Shaping a nanobody against an ABM domain protein

The target, an ABM domain-containing protein from Eggerthellaceae: MIKVVANHVVLESRIDEFLEAGRQMIEASSNDVGNVHYTLNKNVQRGNEFAIIEMWESQEALAAHMESDHFKKYAPLMGSMLVEEPAIDVYEEV

The starting nanobody: DVQLQASGGGSVQAGGSLRLSCVASQNISRFYYMGWYRQVPGSQRERVALIYFDNPTYAGSVEGRFTISRDNAKNSIYLQMNNLKPEDSAVYYCRAQGLREYWGQGTQVTVSS

Backbone model:
Amino acid sequence: MIKVVANHVVLESRIDEFLEAGRQMIEASSNDVGNVHYTLNKNVQRGNEFAIIEMWESQEALAAHMESDHFKKYAPLMGSMLVEEPAIDVYEEV
Amino acid sequence: DVQLQASGGGSVQAGGSLRLSCVASQNISRFYYMGWYRQVPGSQRERVALIYFDNPTYAGSVEGRFTISRDNAKNSIYLQMNNLKPEDSAVYYCRAQGLREYWGQGTQVTVSS
């Protein structure tokens, strides 16, 4: 079981646009083979910070997600609205 | 089993230019991002430039002088270094962030005043 936390610091003027792209990414990614969980989450203290929290059955499932048309479309689009590159942490369950 | 091969280092006079290349052994679409770091003996590695898809970021000390780019078809990233200064002298390392962090072997850049 692979877990990913991807934190995004979004340009304040682009938040609505980021959330719309994010909604489409979440919708598509939740249907990927081996996806257990895929949500977009707002930081409760910092309103321009949003984390995608993901759970995948395997490394292979995550790799296939990263090759998908929706990832290749929406990840760069969402990335263009950030203050800096997302902070991405990958975990294995112990 | 990801290998990163960095090249393009060398010696140059201050004000000169160099272009570093980093070739990955696998499709670079498998990485969240890639970048360049540099290290002077006795110091920690410092971030020089990162590229997240088409979105580059730079250390303040190199902004306006260095340009990072990526070419997915060649599984490569590049660092174009212009207006080089002696303080840019370091070993430059390529980094890729996927499921794990991967590092290249480094390439020496030496800038003479």

The site combines a helical stretch of the target, from Gln59 to Ser80, with the loop and strand around Glu85, Pro86 and Ile88. At the outset, the nanobody's CDR1 loop meets target Met66, Glu67 and Ile88, CDR2 spans target Phe71 to Pro86, and CDR3 reaches target Gln59. The binder's framework Arg47 forms a salt bridge with target Glu85. Numbering runs sequentially along each chain and follows no antibody scheme.

All structures and changes in binding described here are computer predictions, with none measured at the bench. Each mutant edits the nanobody and is compared with the running best, from which it is made.

What does p.Arg30Gln do in CDR1? The calculation rates it about level with the starting design, which stays the running best. Arginine only grazes target Met66, and glutamine does the same, so the positive charge seems to add little at this stage.

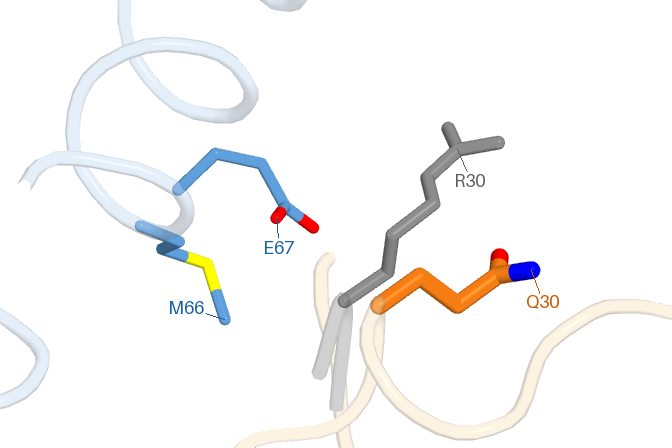
The p.Arg30Gln edit beside target Met66 and Glu67, with the old side chain gray, the new one orange and target residues blue. Here and below, any dashes link polar atoms that lie close in one sampled model; some don't hold up in repeat predictions, and the text doesn't count them.

How does CDR2 take p.Leu50Lys, p.Tyr52Ile and p.Phe53Ser together? The mutant is strongly disfavored by the calculation. Leu50 originally rests against target Glu85, Tyr52 against target Gly79 and Pro86, and Phe53 against target Phe71, Ala75 and Pro76. The mutant has no reliable placement. Stripping away this much nonpolar surface is a plausible cause, though the edits cannot be separated here.

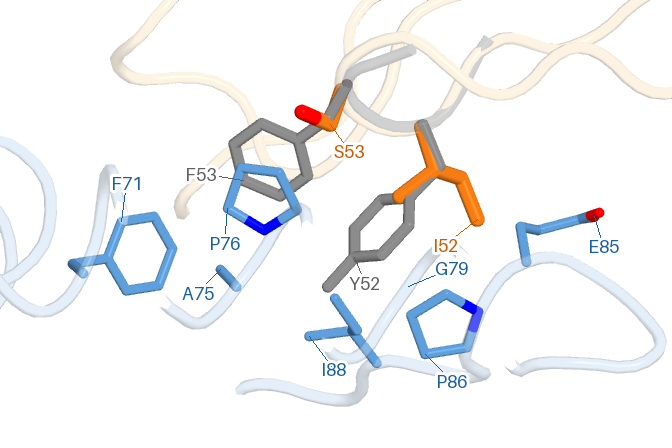
The p.Tyr52Ile and p.Phe53Ser edits overlaid on the earlier pose, near target Phe71, Pro76 and Pro86.

And p.Tyr52Ile alone? It too is heavily disfavored, and the model cannot settle on a complex. In this setting, the shorter, branched isoleucine apparently cannot replace the ring lying over target Gly79 and Pro86. This edit could by itself account for the previous result.

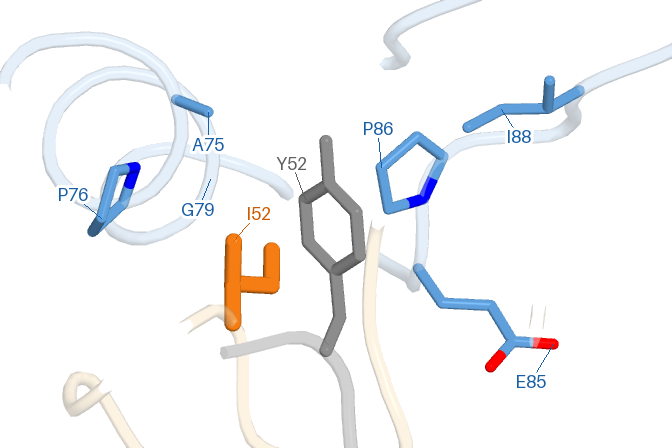
The p.Tyr52Ile edit near target Ala75, Gly79 and Pro86.

What about p.Ser29Glu with p.Tyr52Glu? The calculation disfavors the pair by a wide margin, leaving no trustworthy binding geometry. Ser29 in CDR1 starts out hydrogen-bonded to target Glu67, while Tyr52 covers a nonpolar patch near target Glu85. Both edits bring negative charge toward acidic residues, so repulsion may compound the loss of the ring.

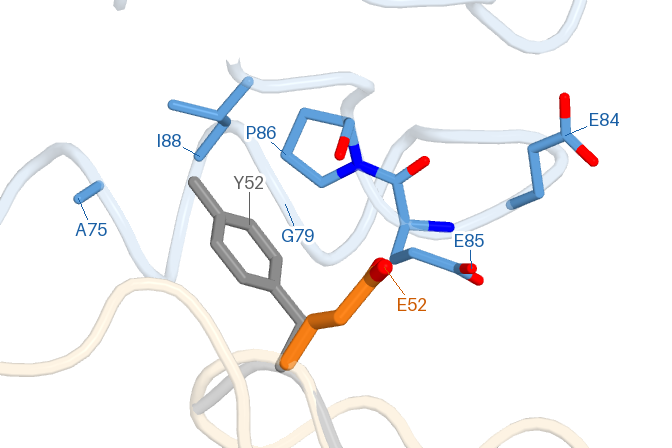
The p.Tyr52Glu edit overlaid on the earlier pose, near target Gly79, Glu85 and Pro86.

Does p.Phe31Val make a difference in CDR1? It is favored by the calculation and becomes the running best. Phenylalanine and valine both merely brush target Met66, so the contacts do not explain the gain.

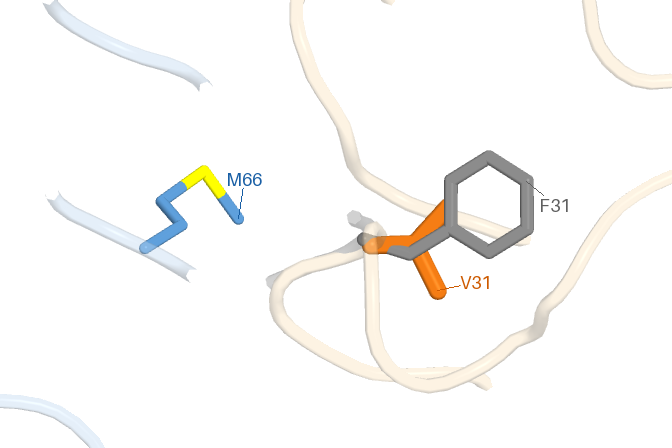
The p.Phe31Val edit beside target Met66.

What follows from p.Tyr52Met, p.Phe53Gln and p.Asn55Ala in CDR2? The calculation favors the set, and all of it is carried forward. Met52 keeps target Pro86 and trades target Gly79 for Ala75 and Pro76. Gln53 lies against target Lys72 and Pro76, leaving Phe71 and Ala75. Ala55 only skims target Pro76, giving up asparagine's hydrogen bond to that backbone and its contact with target Gly79 and Ser80.

Elsewhere, binder Tyr33 moves from target Ile88 to Pro86. Target Glu85 loses a hydrogen bond from binder Thr57 but gains one from binder Tyr37, plus a salt bridge with binder Arg95. This resettling around the glutamate may matter, but no single edit can be credited.

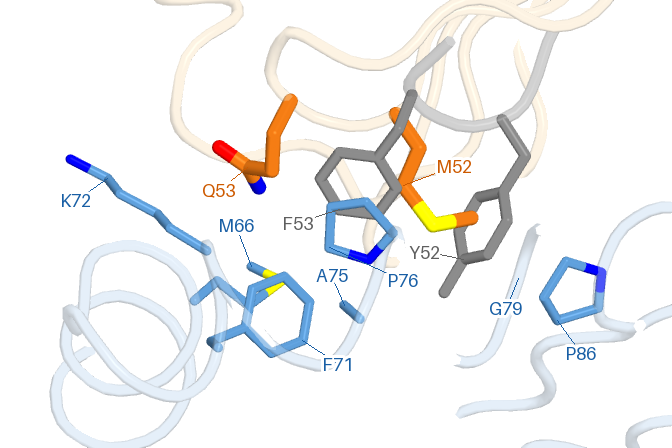
The p.Tyr52Met and p.Phe53Gln edits among target Lys72, Ala75, Pro76 and Pro86.

How do p.Arg30Met, p.Gln53Asp and p.Gln97Phe fare? They are sharply disfavored, with no dependable docking. In the running best, Arg30 now touches target Ala63 and forms a salt bridge with target Glu67, which methionine cannot make. Aspartate may be too short to match Gln53 along target Lys72 and Pro76, and phenylalanine may crowd the spot where CDR3's Gln97 meets target Ile88.

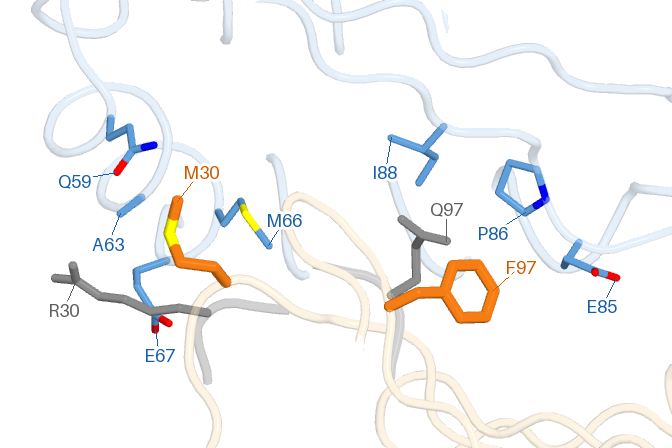
The p.Arg30Met and p.Gln97Phe edits near target Ala63, Glu67 and Ile88.

What comes of p.Tyr32Leu, p.Gln53Met and p.Arg95Asp? This mutant is strongly disfavored by the calculation, and its position on the target is uncertain. It removes the Tyr32 ring from target Met66, Phe71 and Ile88, along with the amide of Gln53. It also swaps Arg95, a salt-bridge partner of target Glu85, for a like charge. That reversal is a natural suspect, though it is not tested alone.

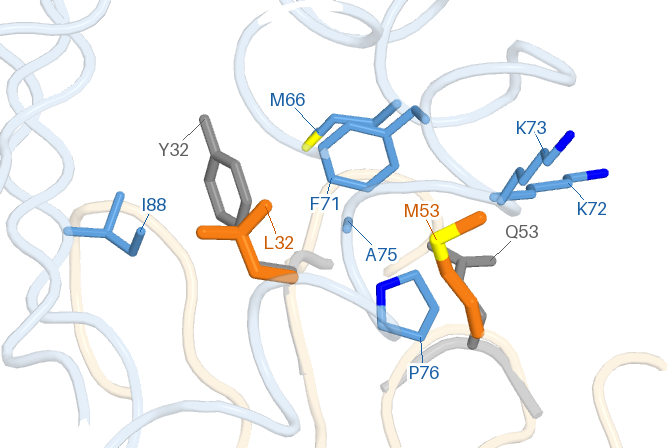
The p.Tyr32Leu and p.Gln53Met edits overlaid on the earlier pose, near target Met66, Phe71 and Lys72.

Where do p.Val31Phe, p.Tyr32Phe and p.Met52Ile lead? To a mutant favored by the calculation, which takes over as the running best. Position 31 returns to phenylalanine, with no lasting target contact before or after. Phe32 keeps target Met66 and Ile88 and exchanges Phe71 for Leu62, a greasy setting that should suit a ring without a hydroxyl. Ile52 holds target Ala75 and Pro76 and reaches Gly79 in place of Pro86, while binder Tyr33 regains target Ile88.

Isoleucine at 52 was heavily disfavored in the starting design. Its fit evidently depends on the rest of the binder, perhaps on having Gln53 rather than Phe53 next door.

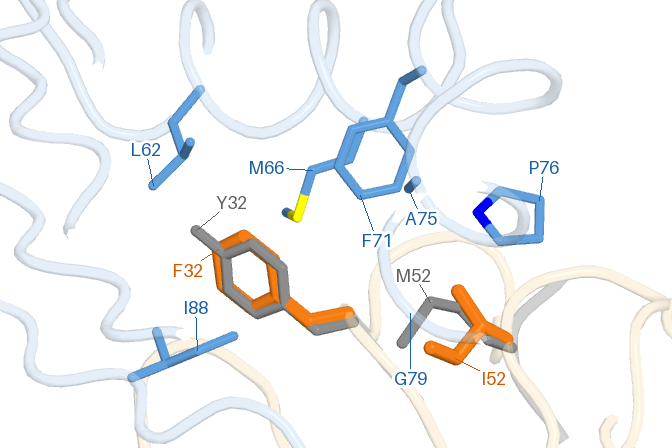
The p.Tyr32Phe and p.Met52Ile edits among target Leu62, Met66, Ala75 and Pro76.

What happens when CDR1 receives p.Asn27Gly, p.Arg30His and p.Phe32Glu? The calculation disfavors them severely and finds no convincing arrangement. Asn27 lightly touches target Glu67, and Arg30 now only grazes target Ala63 and Met66. Phe32 sits against target Leu62, Met66 and Ile88, so putting a charge into that hydrophobic patch is the likeliest cost.

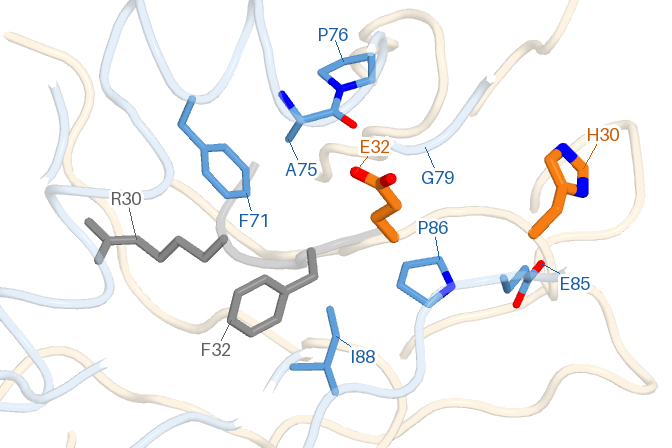
The p.Phe32Glu and p.Arg30His edits, drawn with target Phe71, Pro86 and Ile88.

And p.Ser29Arg with p.Tyr33His? The pair is also strongly disfavored, and no placement is credible. Ser29 is at the fringe, by target Met66 and Glu67. Tyr33 lies along target Glu85, Pro86 and Ile88 and hydrogen-bonds to the Pro86 backbone. The smaller histidine may not span that surface, although arginine's bulk could contribute too.

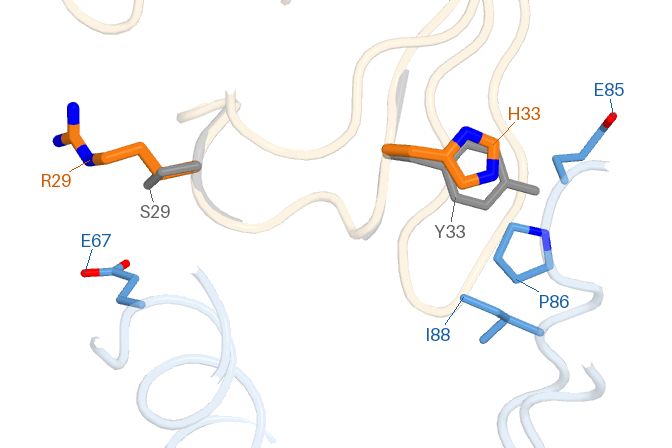
The p.Tyr33His and p.Ser29Arg edits overlaid on the earlier pose, near target Glu67, Pro86 and Ile88.

What is the effect of p.Ser29Tyr, p.Ala55Lys and p.Leu99Ser? The mutant is greatly disfavored by the calculation. It docks differently: Tyr29 loses serine's faint contacts, and position 55 leaves target Pro76 for a salt bridge with target Glu92. In CDR3, position 99 abandons target Gln59 and Val90 to hydrogen-bond with target Glu85. These new polar contacts belong to another pose and do not appear to repay the lost packing.

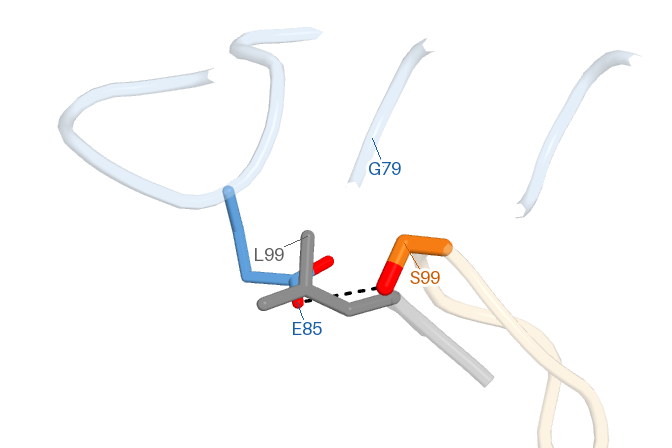
The p.Leu99Ser edit near target Gly79 and Glu85, with the earlier binder superimposed.

What does p.Gln53Phe, a return to the original residue, do now? The calculation strongly disfavors it, and the complex becomes ill-defined. Gln53 fits against target Phe71, Lys72 and Pro76. Phenylalanine was accommodated beside Tyr52 but appears in heavily disfavored mutants beside Ile52, suggesting that these neighbors need to be chosen together.

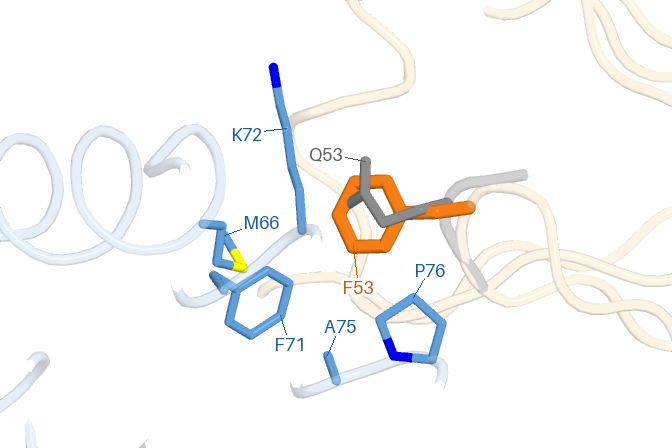
The p.Gln53Phe edit near target Phe71, Lys72 and Pro76.

How does p.Tyr33Trp combine with p.Gln53Gly? The result is disfavored, though more moderately. Trp33 preserves the contacts with target Glu85 and Pro86, including the backbone hydrogen bond, but loses target Ile88. Gly53 gives up target Phe71 and Lys72 and scarcely reaches Pro76. Binder Ile52 picks up target Pro86, apparently too little compensation.

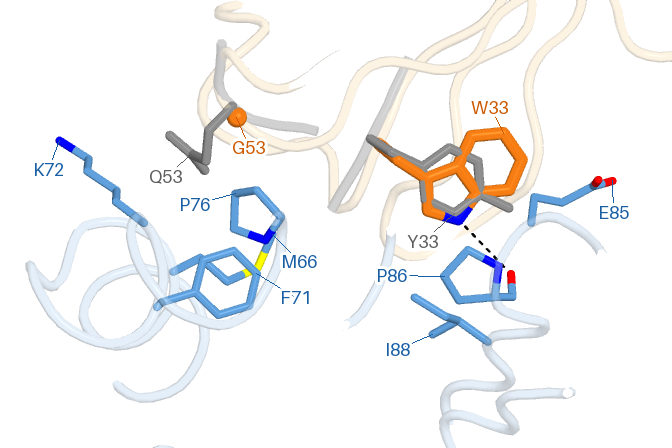
The p.Tyr33Trp and p.Gln53Gly edits near target Phe71, Lys72, Pro86 and Ile88.

What does p.Gly98Ser do in CDR3? It is heavily disfavored by the calculation, with no well-defined complex. Gly98 makes only glancing contact with target Val90, so lost contacts hardly explain this. Glycine permits backbone angles that other residues resist, and the loop may need them to position binder Gln97 and Leu99.

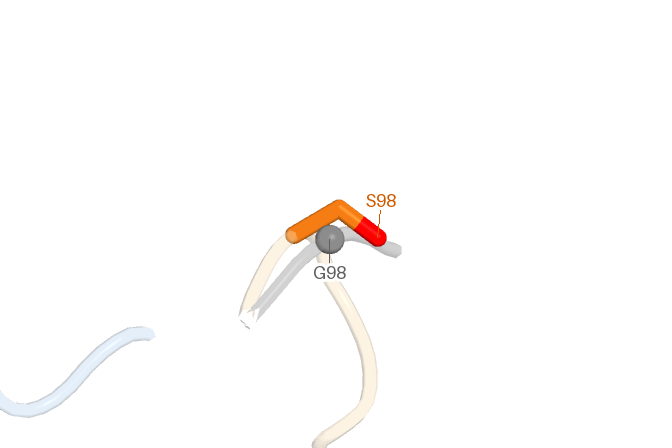
The p.Gly98Ser edit overlaid on the earlier pose, with no target residue close enough to draw.

What about p.Gln53Ser with p.Gly98Asp? Again the calculation strongly disfavors the mutant and cannot place it reliably. Serine is probably too short to cover target Phe71, Lys72 and Pro76. Replacing Gly98 may be enough on its own, consistent with the loop needing glycine.

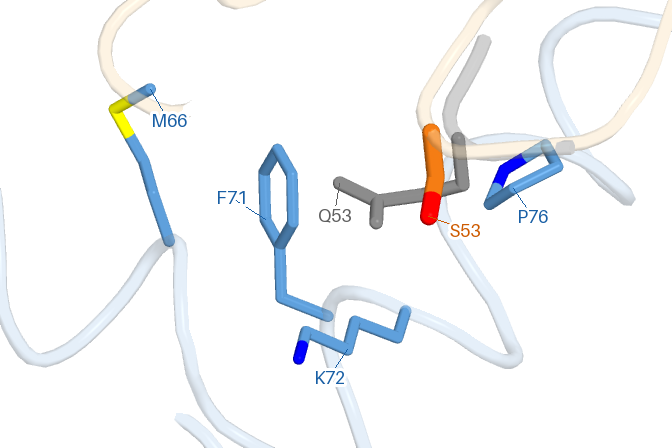
The p.Gln53Ser edit near target Phe71, Lys72 and Pro76.

How do p.Ala55Gly and p.Glu101Asp turn out? They are favored by the calculation, and both join the running best. Gly55 touches target Pro76 more lightly than alanine, and position 101 in CDR3 has no persistent target contact either way. The gains lie elsewhere: binder Arg30 settles against target Ala63, and binder Gln53 hydrogen-bonds to the backbone of target Met66. A small adjustment of the loops may be responsible.

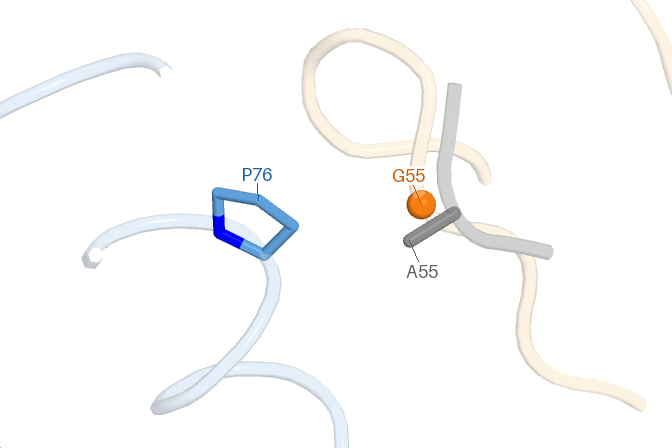
The p.Ala55Gly edit beside target Pro76.

What results from p.Ser29Thr, p.Leu50Met and p.Gly55Phe? The calculation disfavors the combination by a wide margin. Thr29 turns a faint contact with target Glu67 into a hydrogen bond, Met50 lies on target Glu85 as leucine does, and Phe55 presses against target Pro76 and Ser80. The interface looks fuller, so these contacts leave the drop unexplained.

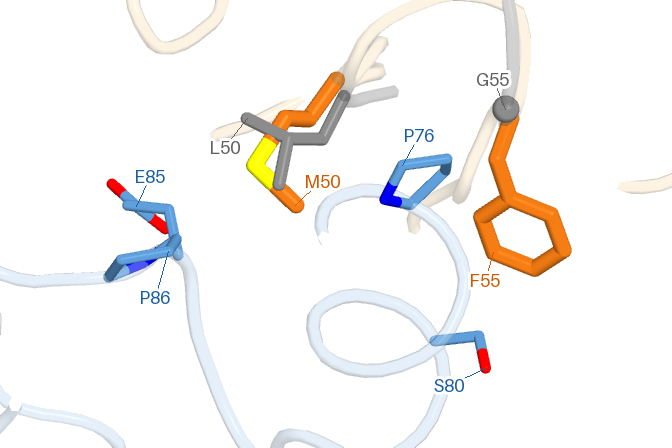
The p.Leu50Met and p.Gly55Phe edits near target Pro76, Ser80 and Glu85.

And p.Tyr33Met, p.Ile52Val and p.Gly55Asp? They are strongly disfavored, and the binder has no secure position. Methionine lacks the ring and hydroxyl that Tyr33 presents to target Glu85, Pro86 and Ile88. Valine offers less than Ile52 to target Ala75, Pro76 and Pro86, and aspartate adds charge beside target Pro76. Any of these could contribute.

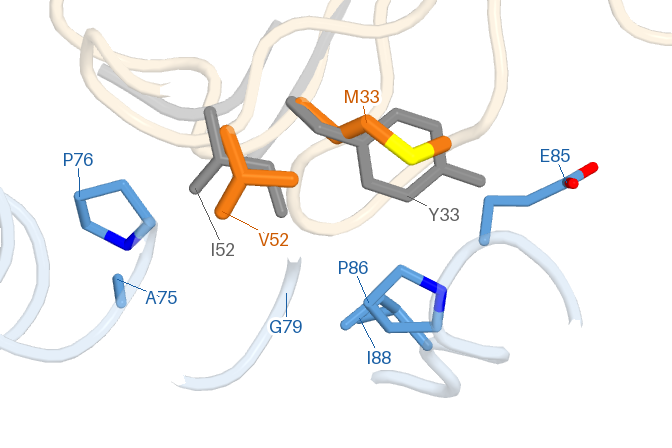
The p.Ile52Val and p.Tyr33Met edits overlaid on the earlier pose, near target Ala75, Pro76, Pro86 and Ile88.

The best design overall carries p.Tyr32Phe, p.Tyr52Ile, p.Phe53Gln, p.Asn55Gly and p.Glu101Asp relative to the start. The calculation favors it greatly over the starting nanobody and predicts its interface with confidence.

Its sequence: DVQLQASGGGSVQAGGSLRLSCVASQNISRFFYMGWYRQVPGSQRERVALIIQDGPTYAGSVEGRFTISRDNAKNSIYLQMNNLKPEDSAVYYCRAQGLRDYWGQGTQVTVSS

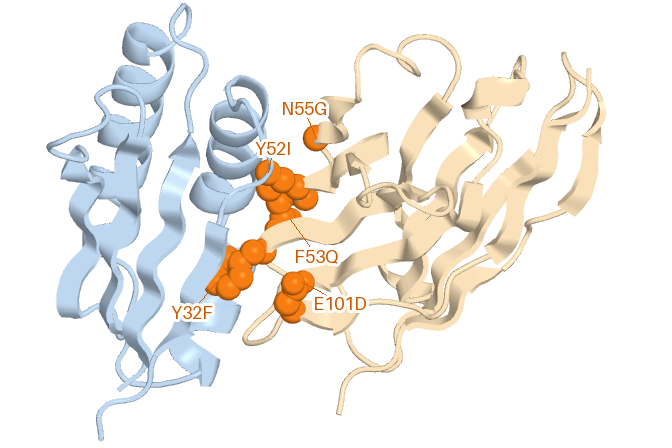
The whole final complex, with the target pale blue, the binder pale orange and side chains that differ from the start as orange spheres.

For this target, the predictions favor nonpolar packing beside a well-partnered glutamate. Binder Phe32 supplies a hydrophobic ring for target Val4, Leu62, Met66 and Ile88. Binder Tyr33 covers target Glu85, Pro86 and Ile88 and bonds to the Pro86 backbone. Target Glu85 takes salt bridges from binder Arg47 and Arg95, a hydrogen bond from Tyr37 and packing from Leu50.

In CDR2, they favor aliphatic Ile52 on target Ala75, Pro76 and Pro86, paired with Gln53, which is long enough to line target Phe71 and Lys72 and polar enough to bond to the Met66 backbone. A small residue at 55 accompanies them. In CDR3, they favor glycine at 98, between Gln97 on target Ile88 and Leu99 on target Gln59.

The clearest things to avoid, by these predictions, are replacing Gly98 and combining Ile52 with Phe53. Acidic residues at binder positions 32, 52 and 95, smaller side chains at 33 and bulky ones at 55 also look unpromising, though that evidence comes from mutants with several edits.